The target is a contact-dependent growth inhibition system immunity protein from Priestia: MLEGKFERLRNFLLAYFNQDMESPEGALQEYIEENSEGAISTTLAQINTFLHEDLTEQVKEQFIEDNCDLYFPALELTPVEWLKQVQAELKSTLG

The starting design is an 85-residue minibinder: DEVTDEEFEALYAAAVEFFASFDGLSPEEVLDLDREGFRRYSDGLDSDEQVIFRWMRRLRAGKLSPRQKKKARAFVERYLAKRAA

This is the structural model for those sequences.
């Protein structure tokens, strides 16, 4: 259910934020450069829905950690805090 | 463990089968698109197809680790099984 509802978010994380990324910032810029504004808008909408979902913080953080290879302690962010920064960056890009 | 040549070819074959459903371009032509061409082409792809397409571009560029090749193959296989149903 969670995976089906947030399939686009899962795929976004799997495709760009895996161990082969050069950096989290670089991976996000690759996503922005490789995808249309419509695709980005659709992903952003799902991120917004995910962050507002009536789920515990632990469940949200597990979903993010299960689908990406970021090491959040090194970023000094929780998975949810990081995703909020991603949300803000994508929103800024769409302008 | 390392991704073998057999596993690489299986991922490529699955991607070729996937891309054969697209009008107008060969799989090789799709993988050669620059970023602007990729955007235009990928707008017609669903979310799973966009993942496959990105991973094939990275595979061709030599930028998929063995672990990611294995994940990509499994993803493509699940996608193709879903379409065959």
């Amino acid at each position: 259910m969670l995976e089906g509802k947030f399939e686009r978010l899962r795929n976004f994380l799997l495709a760009y934020f895996n161990q082969d990324m050069e950096s989290p910032e670089g991976a996000l810029q690759e996503y922005i450069e490789e995808n249309s504004e419509g695709a980005i808008s659709t992903t952003l909408a799902q991120i917004n829905t995910f962050l507002h979902e009536d789920l515990t913080e632990q469940v949200k953080e597990q979903f993010i950690e299960d689908n990406c290879d970021l090491y959040f302690p090194a970023l000094e962010l929780t998975p949810v805090e990081w995703l909020k920064q991603v949300q803000a960056e994508l929103k800024s890009t769409l302008g | 463990d390392e991704v073998t040549d057999e596993e690489f070819e299986a991922l490529y074959a699955a991607a070729v089968e996937f891309f054969a459903s697209f009008d107008g371009l060969s799989p090789e032509e799709v993988l050669d698109l620059d970023r602007e061409g990729f955007r235009r082409y990928s707008d017609g792809l669903d979310s799973d197809e966009q993942v496959i397409f990105r991973w094939m571009r990275r595979l061709r560029a030599g930028k998929l680790s063995p672990r990611q090749k294995k994940k990509a193959r499994a993803f493509v296989e699940r996608y193709l099984a879903k379409r065959a149903a």

The site on the target includes a helix bearing Asn11, Leu14, Ala15 and Tyr16, a polar loop from Asn18 to Asp20, and an acidic stretch with Glu30, Glu33 and Glu34. The binder meets it mainly through helices 3, 4 and 5. All structures and binding effects here are computed and would need testing in the lab.

Each trial changes the current lead, which is at first the starting binder.

## Trial 1: An arginine in helix 5

Problem: Binder Arg67 hydrogen-bonds to and rests against target Gln19, and forms a salt bridge with target Asp69. Binder Val16 and Arg83 make no lasting target contact. What do p.Val16Met, p.Arg67Ala and p.Arg83Leu do?

Solution: The predicted effect is positive, and this becomes the current lead. Ala67 only grazes target Gln19, while binder Asp48 pairs with target Arg10 and binder Phe75 reaches target Leu14. The old salt bridge seems dispensable, though no single change can take the credit.

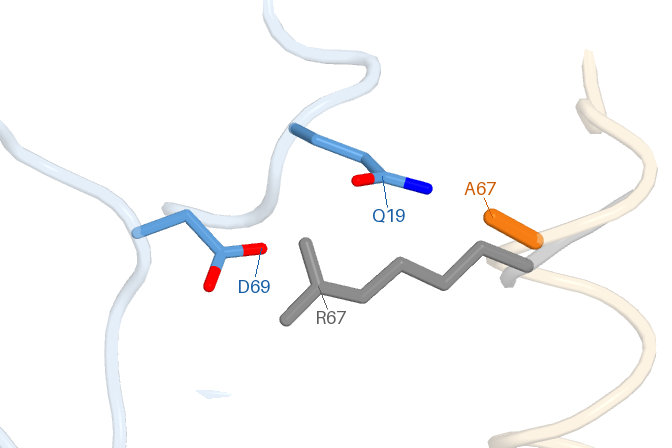
The p.Arg67Ala change, with the old side chain gray, the new one orange, and target Gln19 and Asp69 blue. Here and below, any dashes link polar atoms that lie close in one sampled model; some don't hold up in repeat predictions, and the text doesn't count them.

## Trial 2: Small polar residues

Problem: Binder Asp43 hydrogen-bonds to target Ser36, and binder Ser47 to target Asn11. How do p.Asp43Asn and p.Ser47Leu fare?

Solution: They are predicted to be very harmful, and the binder can no longer be placed reliably. Leucine cannot supply serine's side-chain hydrogen bond, which may contribute.

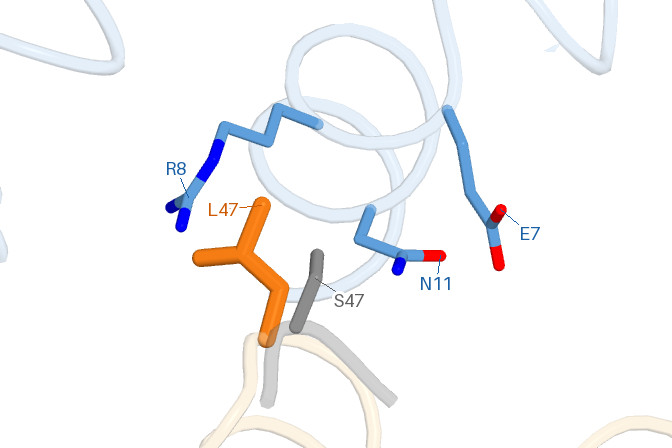
The p.Ser47Leu change with target Glu7, Arg8 and Asn11.

## Trial 3: Two valines

Problem: Binder Gln68 lies against target Asn18 and Asp20, while binder Tyr41 has no steady target partner. What follows from p.Tyr41Val and p.Gln68Val?

Solution: The design is expected to be a stronger binder, and both changes are kept. Val68 holds the same neighbors, and binder Arg54 gains a hydrogen bond to target Tyr16. Valine may cover the loop with less flexibility to lose, although position 41 could also matter.

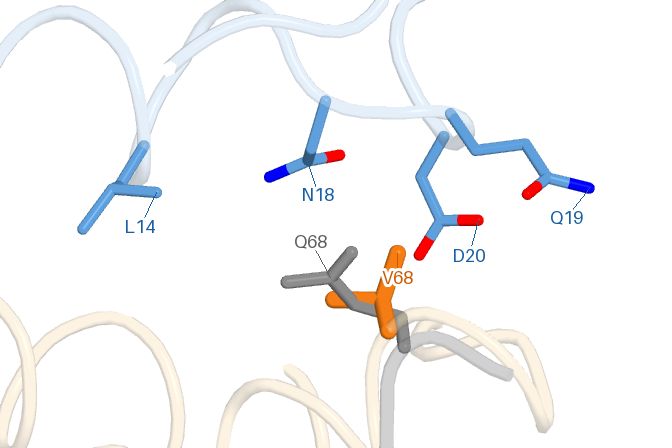
The p.Gln68Val change with target Leu14, Asn18, Gln19 and Asp20.

## Trial 4: Charges at the rim

Problem: Binder Gln50 brushes target Arg8, and binder Leu64 brushes target Asp20. What happens with p.Gln50Glu and p.Leu64Arg?

Solution: By the model, this design is far less likely to bind. The new charges look complementary on paper, but no dependable arrangement emerges, so contacts cannot explain the result.

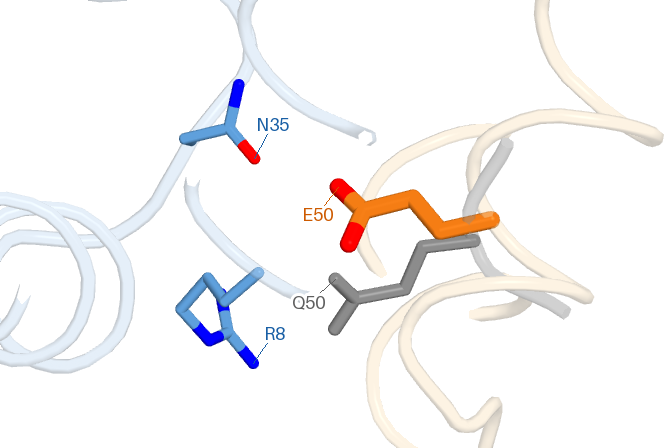
The p.Gln50Glu change with target Arg8 and Asn35.

## Trial 5: Redistributing charge

Problem: Binder Ser47 hydrogen-bonds to target Asn11, binder Arg58 pairs with target Glu30, and binder Val68 touches target Asn18 and Asp20. What about p.Ser47Lys, p.Arg58Ala and p.Val68Glu?

Solution: The predicted effect is negative. The binder docks differently: Lys47 meets target Gln19, Glu68 pairs with target Arg8, and Ala58 makes only glancing contact. Glutamate may be unwelcome in the original spot beside target Asp20.

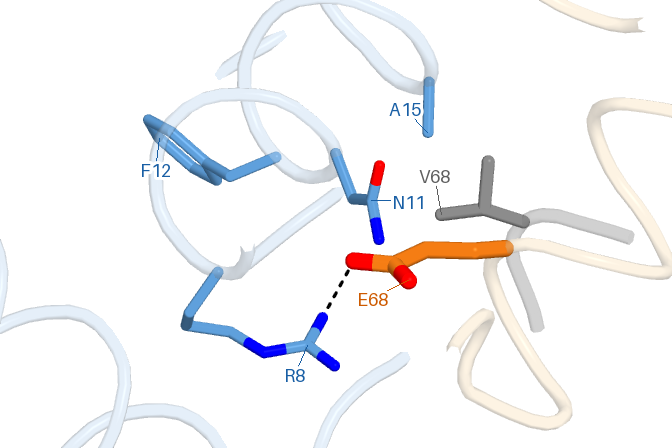
The p.Val68Glu change with target Arg8, Asn11, Phe12 and Ala15, the old binder overlaid on the new pose.

## Trial 6: Across three helices

Problem: Binder Arg54 forms salt bridges with target Glu30 and Glu34 and hydrogen-bonds to target Tyr16 and the Ala15 backbone. Binder Asp43 bonds to target Ser36, and binder Phe75 covers target Asn11 and Leu14. How do p.Asp43Thr, p.Arg54Met and p.Phe75Trp turn out?

Solution: They are predicted to destabilize the complex greatly. The binder shifts, and Thr43 loses touch with the target. Met54 and Trp75 lie along the target helix around Asn11, but that packing probably cannot replace arginine's polar network.

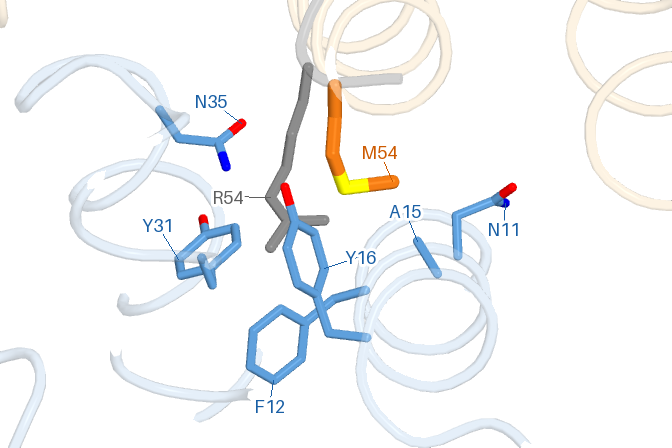
The p.Arg54Met change with target Asn11, Phe12, Ala15 and Tyr16, the old binder overlaid on the new pose.

## Trial 7: A valine and two asparagines

Problem: Binder Arg39 hydrogen-bonds to the target's Glu33 backbone and lies along its Glu34 and Asn35. Binder Ser47 and Ser65 bond to target Asn11 and Asp20, respectively. What comes of p.Arg39Val, p.Ser47Asn and p.Ser65Asn?

Solution: A weaker binder is expected. Asn47 still bonds to target Asn11, but Val39 offers only packing, and Asn65 bonds to target Asp20 through its backbone alone. Lost side-chain hydrogen bonds are a plausible cause.

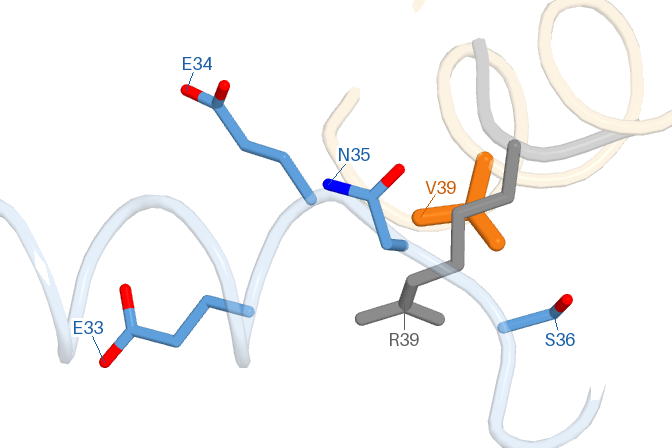
The p.Arg39Val change with target Glu33, Glu34, Asn35 and Ser36.

## Trial 8: Aromatic residues

Problem: Binder Trp55 sits on target Leu14 and Ala15, while binder Phe18 has no regular target contact. What is the effect of p.Phe18Leu and p.Trp55Phe?

Solution: The pair is predicted to stabilize the complex and joins the current lead. Phe55 covers the same hydrophobic patch, and binder Arg39 and Ser42 now hydrogen-bond to the target backbone at Asn35 and Ser36, though some other polar contacts lapse. The smaller ring may let the helices settle differently, but its effect is not isolated.

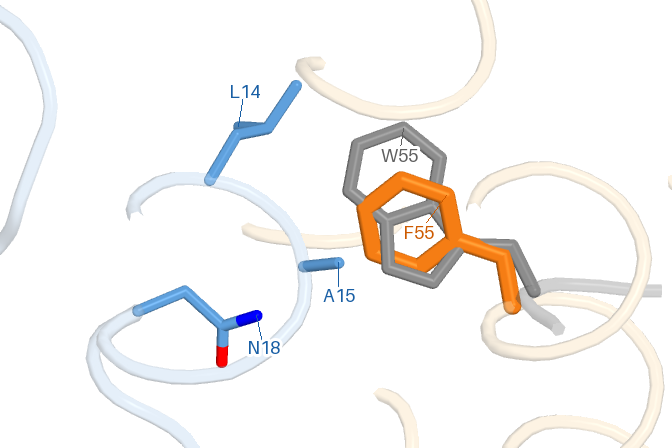
The p.Trp55Phe change with target Leu14, Ala15 and Asn18.

## Trial 9: Helices 3 and 4

Problem: Binder Phe38 touches target Glu34, and binder Ser42 bonds to the target's Ser36 backbone. Binder Asp48 bonds to target Asn11 near the similarly charged target Glu7. Do p.Phe38Tyr, p.Ser42Lys and p.Asp48Ser help or hurt?

Solution: They are predicted to be harmful. Tyr38 keeps its neighbor, Lys42 bonds to target Tyr16 and Asn35, and Ser48 bonds to target Glu7. These new hydrogen bonds may be worth less than those they replace.

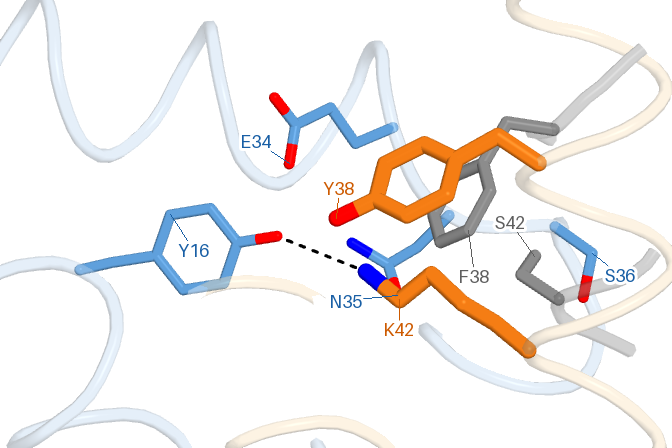
The p.Ser42Lys and p.Phe38Tyr changes with target Tyr16, Glu34, Asn35 and Ser36.

## Trial 10: Lysine and glutamate

Problem: In the current lead, Ser42 bonds to the target's Ser36 backbone and Phe75 covers target Asn11 and Leu14. What if p.Ser42Lys comes with p.Phe75Glu?

Solution: Binding is less likely, by the model, even though Glu75 forms a salt bridge with target Arg10. As in trial 9, Lys42 switches to target Tyr16 and Asn35 while binder Phe55 leaves target Leu14, suggesting that lysine disturbs the fit.

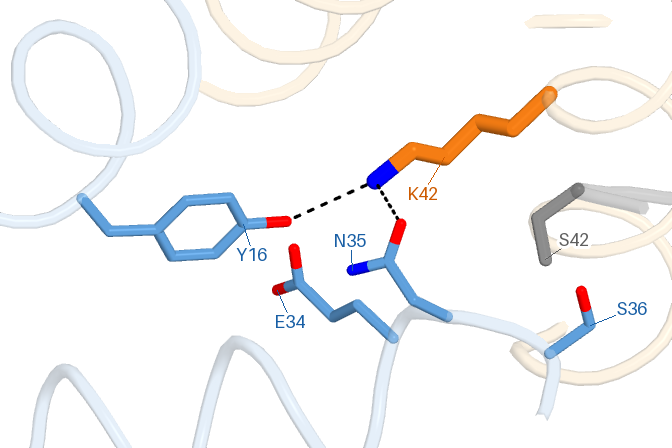
The p.Ser42Lys change with target Tyr16, Glu34, Asn35 and Ser36.

## Trial 11: Outside the contact surface

Problem: Neither Asp23, in a binder loop, nor Lys70, in helix 5, consistently touches the target. What do p.Asp23Val and p.Lys70Gln do?

Solution: The predicted effect is strongly negative. Neither new residue engages the target, and contacts shift elsewhere without clearly explaining so large a drop. An effect on the binder's own fold is possible.

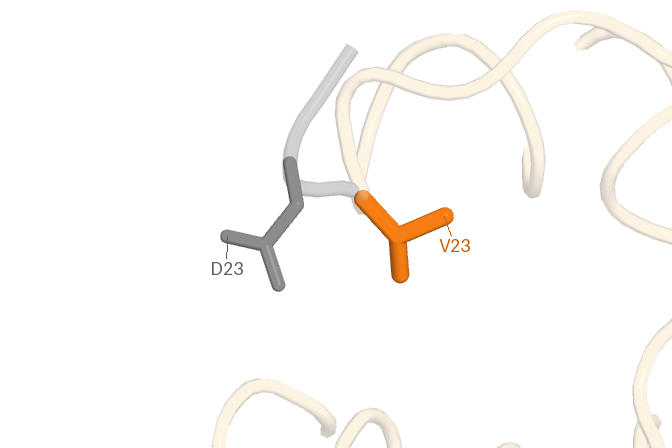
The p.Asp23Val change, the old binder overlaid on the new pose, with no target residue near enough to draw.

## Trial 12: A loop and helix 3

Problem: Binder Phe22 and Gly37 also lack steady target partners. How does the design respond to p.Phe22Lys and p.Gly37Glu?

Solution: It is expected to be a weaker binder. The new charges find no target partner, while binder Ser42 and Phe55 lose hold of target Ser36 and Leu14, respectively. The cause is probably indirect.

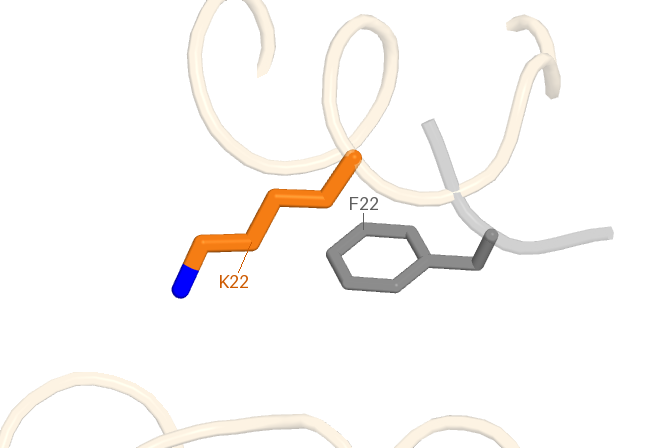
The p.Phe22Lys change, the old binder overlaid on the new pose, with no target residue in drawing range.

## Trial 13: Methionine and glutamine

Problem: Binder Arg54 links target Ala15 and Tyr16 with target Glu30 and Glu34, and binder Phe75 rests on target Asn11 and Leu14. What results from p.Arg54Met and p.Phe75Gln?

Solution: The changes are predicted to be very harmful. Gln75 hydrogen-bonds to target Asn11, and Met54 retains the packing but loses the salt bridges and backbone bond. Together with trial 6, this suggests that arginine's charged tip matters, although both trials also alter position 75.

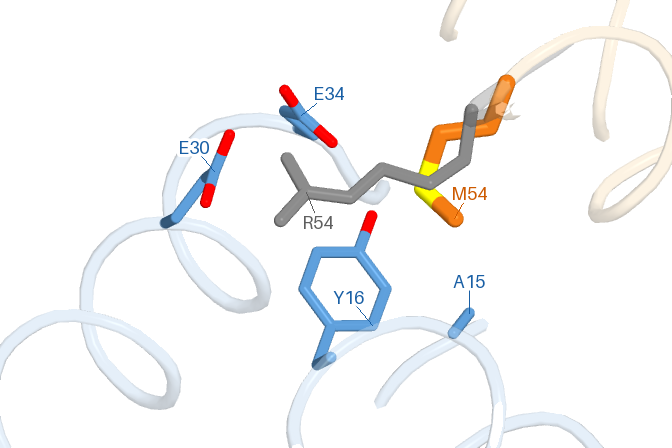
The p.Arg54Met change with target Ala15, Tyr16, Glu30 and Glu34.

## Trial 14: Near the target's arginines

Problem: Binder Ser47 touches target Arg8 and bonds to target Asn11, while binder Arg78 sits near another positive charge, target Arg10. How do p.Ser47Gln and p.Arg78Ile fare?

Solution: They are predicted to destabilize the complex. Ile78 makes no lasting contact. Gln47 bonds to target Asn11 and the Arg8 backbone, but binder Asp48 loses its own bond to that asparagine, perhaps displaced by its longer neighbor.

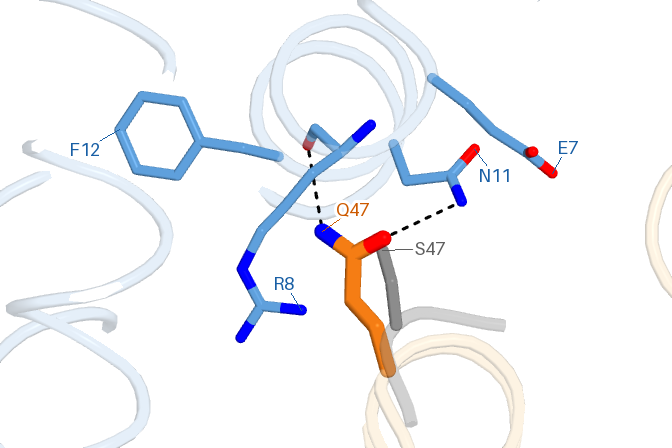
The p.Ser47Gln change with target Glu7, Arg8, Asn11 and Phe12.

## Trial 15: Charges on helix 4

Problem: Binder Asp48 bonds to target Asn11 close to target Glu7, and binder Arg57 forms a salt bridge with target Glu34. What about p.Asp48Arg and p.Arg57Met?

Solution: A much weaker binder is expected. Arg48 leans on target Glu7 without forming a salt bridge, and Met57 merely touches target Glu34. Trading polar bonds for simple packing probably suits this acidic surface poorly.

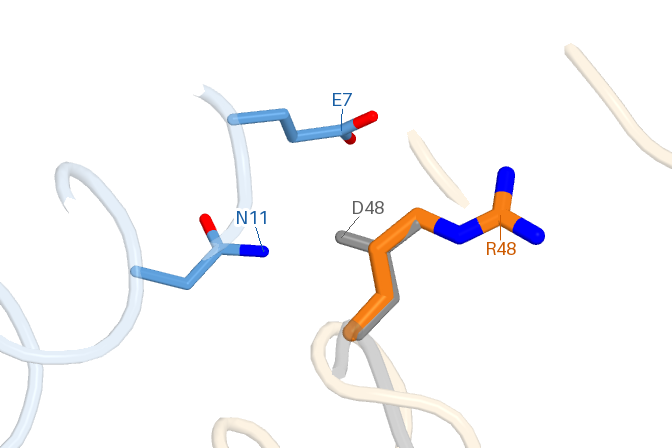
The p.Asp48Arg change with target Glu7 and Asn11.

## Trial 16: One larger, one smaller

Problem: Binder Phe55 covers target Leu14 and Ala15, and binder Val68 lies along target Asn18 to Asp20. What happens with p.Phe55Trp and p.Val68Gly?

Solution: The predicted effect is negative. Trp55 keeps the same partners, but Gly68 hardly reaches the target loop. Lost packing is a likely cost, and the returning tryptophan may add to it.

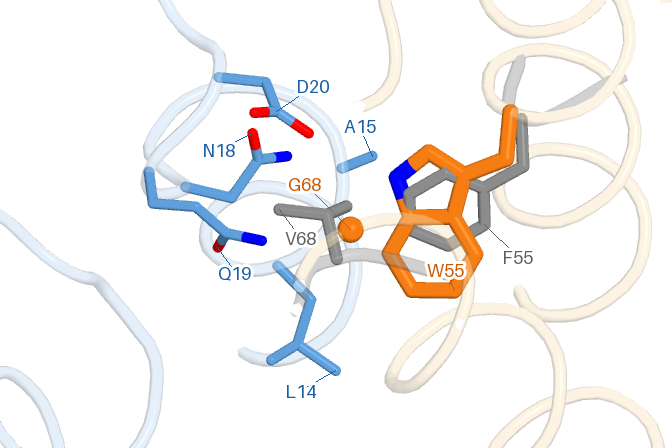
The p.Phe55Trp and p.Val68Gly changes with target Leu14, Ala15, Asn18, Gln19 and Asp20.

## Trial 17: Along helix 3

Problem: Binder Arg35 and Phe38 rest against target Glu33 and Glu34, respectively. What comes of p.Arg35Lys and p.Phe38Met?

Solution: The model makes this design less likely to bind. The packing persists, and Lys35 adds a salt bridge to target Glu33. However, binder Arg39 and Ser42 trade their bonds to the target's Asn35 and Ser36 backbone for others, which may outweigh that gain.

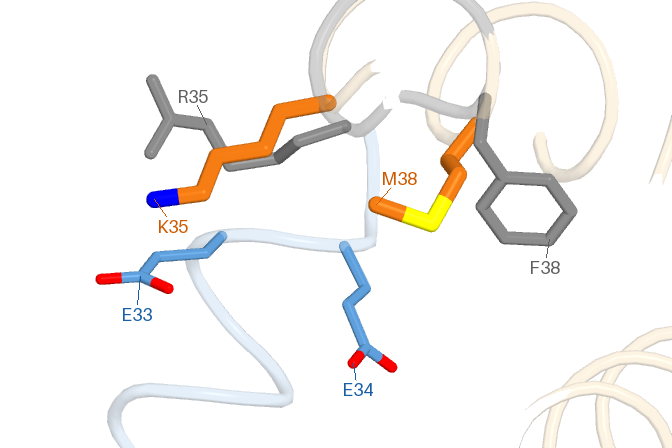
The p.Arg35Lys and p.Phe38Met changes with target Glu33 and Glu34.

## Trial 18: Three polar positions

Problem: Binder Asp43, Ser47 and Arg58 hydrogen-bond to the target's Ser36, Asn11 and Asp20 backbone, respectively. What is the effect of p.Asp43Tyr, p.Ser47Glu and p.Arg58Leu?

Solution: The set is predicted to destabilize the complex severely. Tyr43 only touches target Ser36, Glu47 pairs with target Arg8, and Leu58 falls out of contact. The new salt bridge apparently cannot make up for the missing hydrogen bonds.

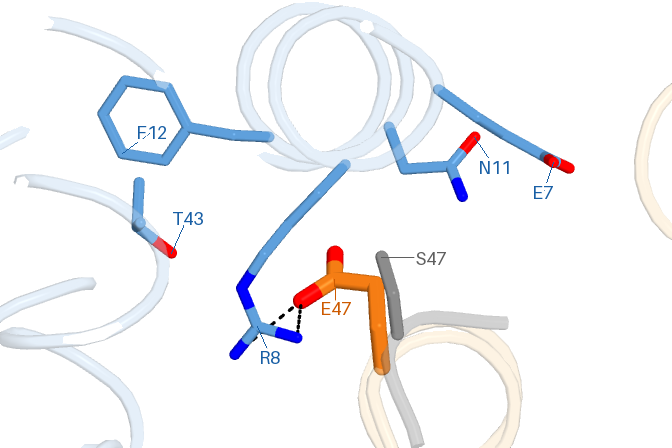
The p.Ser47Glu change with target Glu7, Arg8, Asn11 and Phe12.

## What this target wants

The best design comes from trial 8 and is expected to be a much stronger binder than the start, with a confidently modelled interface. It carries p.Val16Met, p.Phe18Leu, p.Tyr41Val, p.Trp55Phe, p.Arg67Ala, p.Gln68Val and p.Arg83Leu.

Its sequence is: DEVTDEEFEALYAAAMELFASFDGLSPEEVLDLDREGFRRVSDGLDSDEQVIFRFMRRLRAGKLSPAVKKKARAFVERYLAKLAA

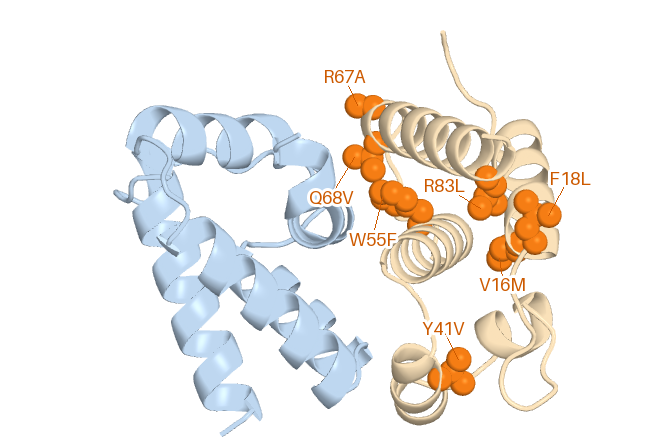
The final complex, with the target pale blue, the binder pale orange, and side chains that differ from the start as orange spheres.

Every trial combines changes, so preferences at single positions are inferences. The predictions favor arginine at binder positions 54 and 57, facing the target's acidic patch at Glu30 and Glu34. They also favor moderate hydrophobic bulk: binder Val51, Phe55 and Phe75 over target Asn11, Leu14 and Ala15, and binder Val68 against the polar loop.

Around that center, they favor short hydrogen-bonding side chains: binder Ser42 and Asp43 at target Ser36, binder Ser47 and Asp48 at target Asn11, and binder Ser65 at target Asp20. Binder Arg39 and Arg58 supply longer reaches to the target backbone.

The predictions disfavor enlarging those serines, removing the charges of binder Arg54 or Arg57, and giving up existing contacts for a tempting salt bridge. They also argue for care outside the interface, where changes can be costly without touching the target.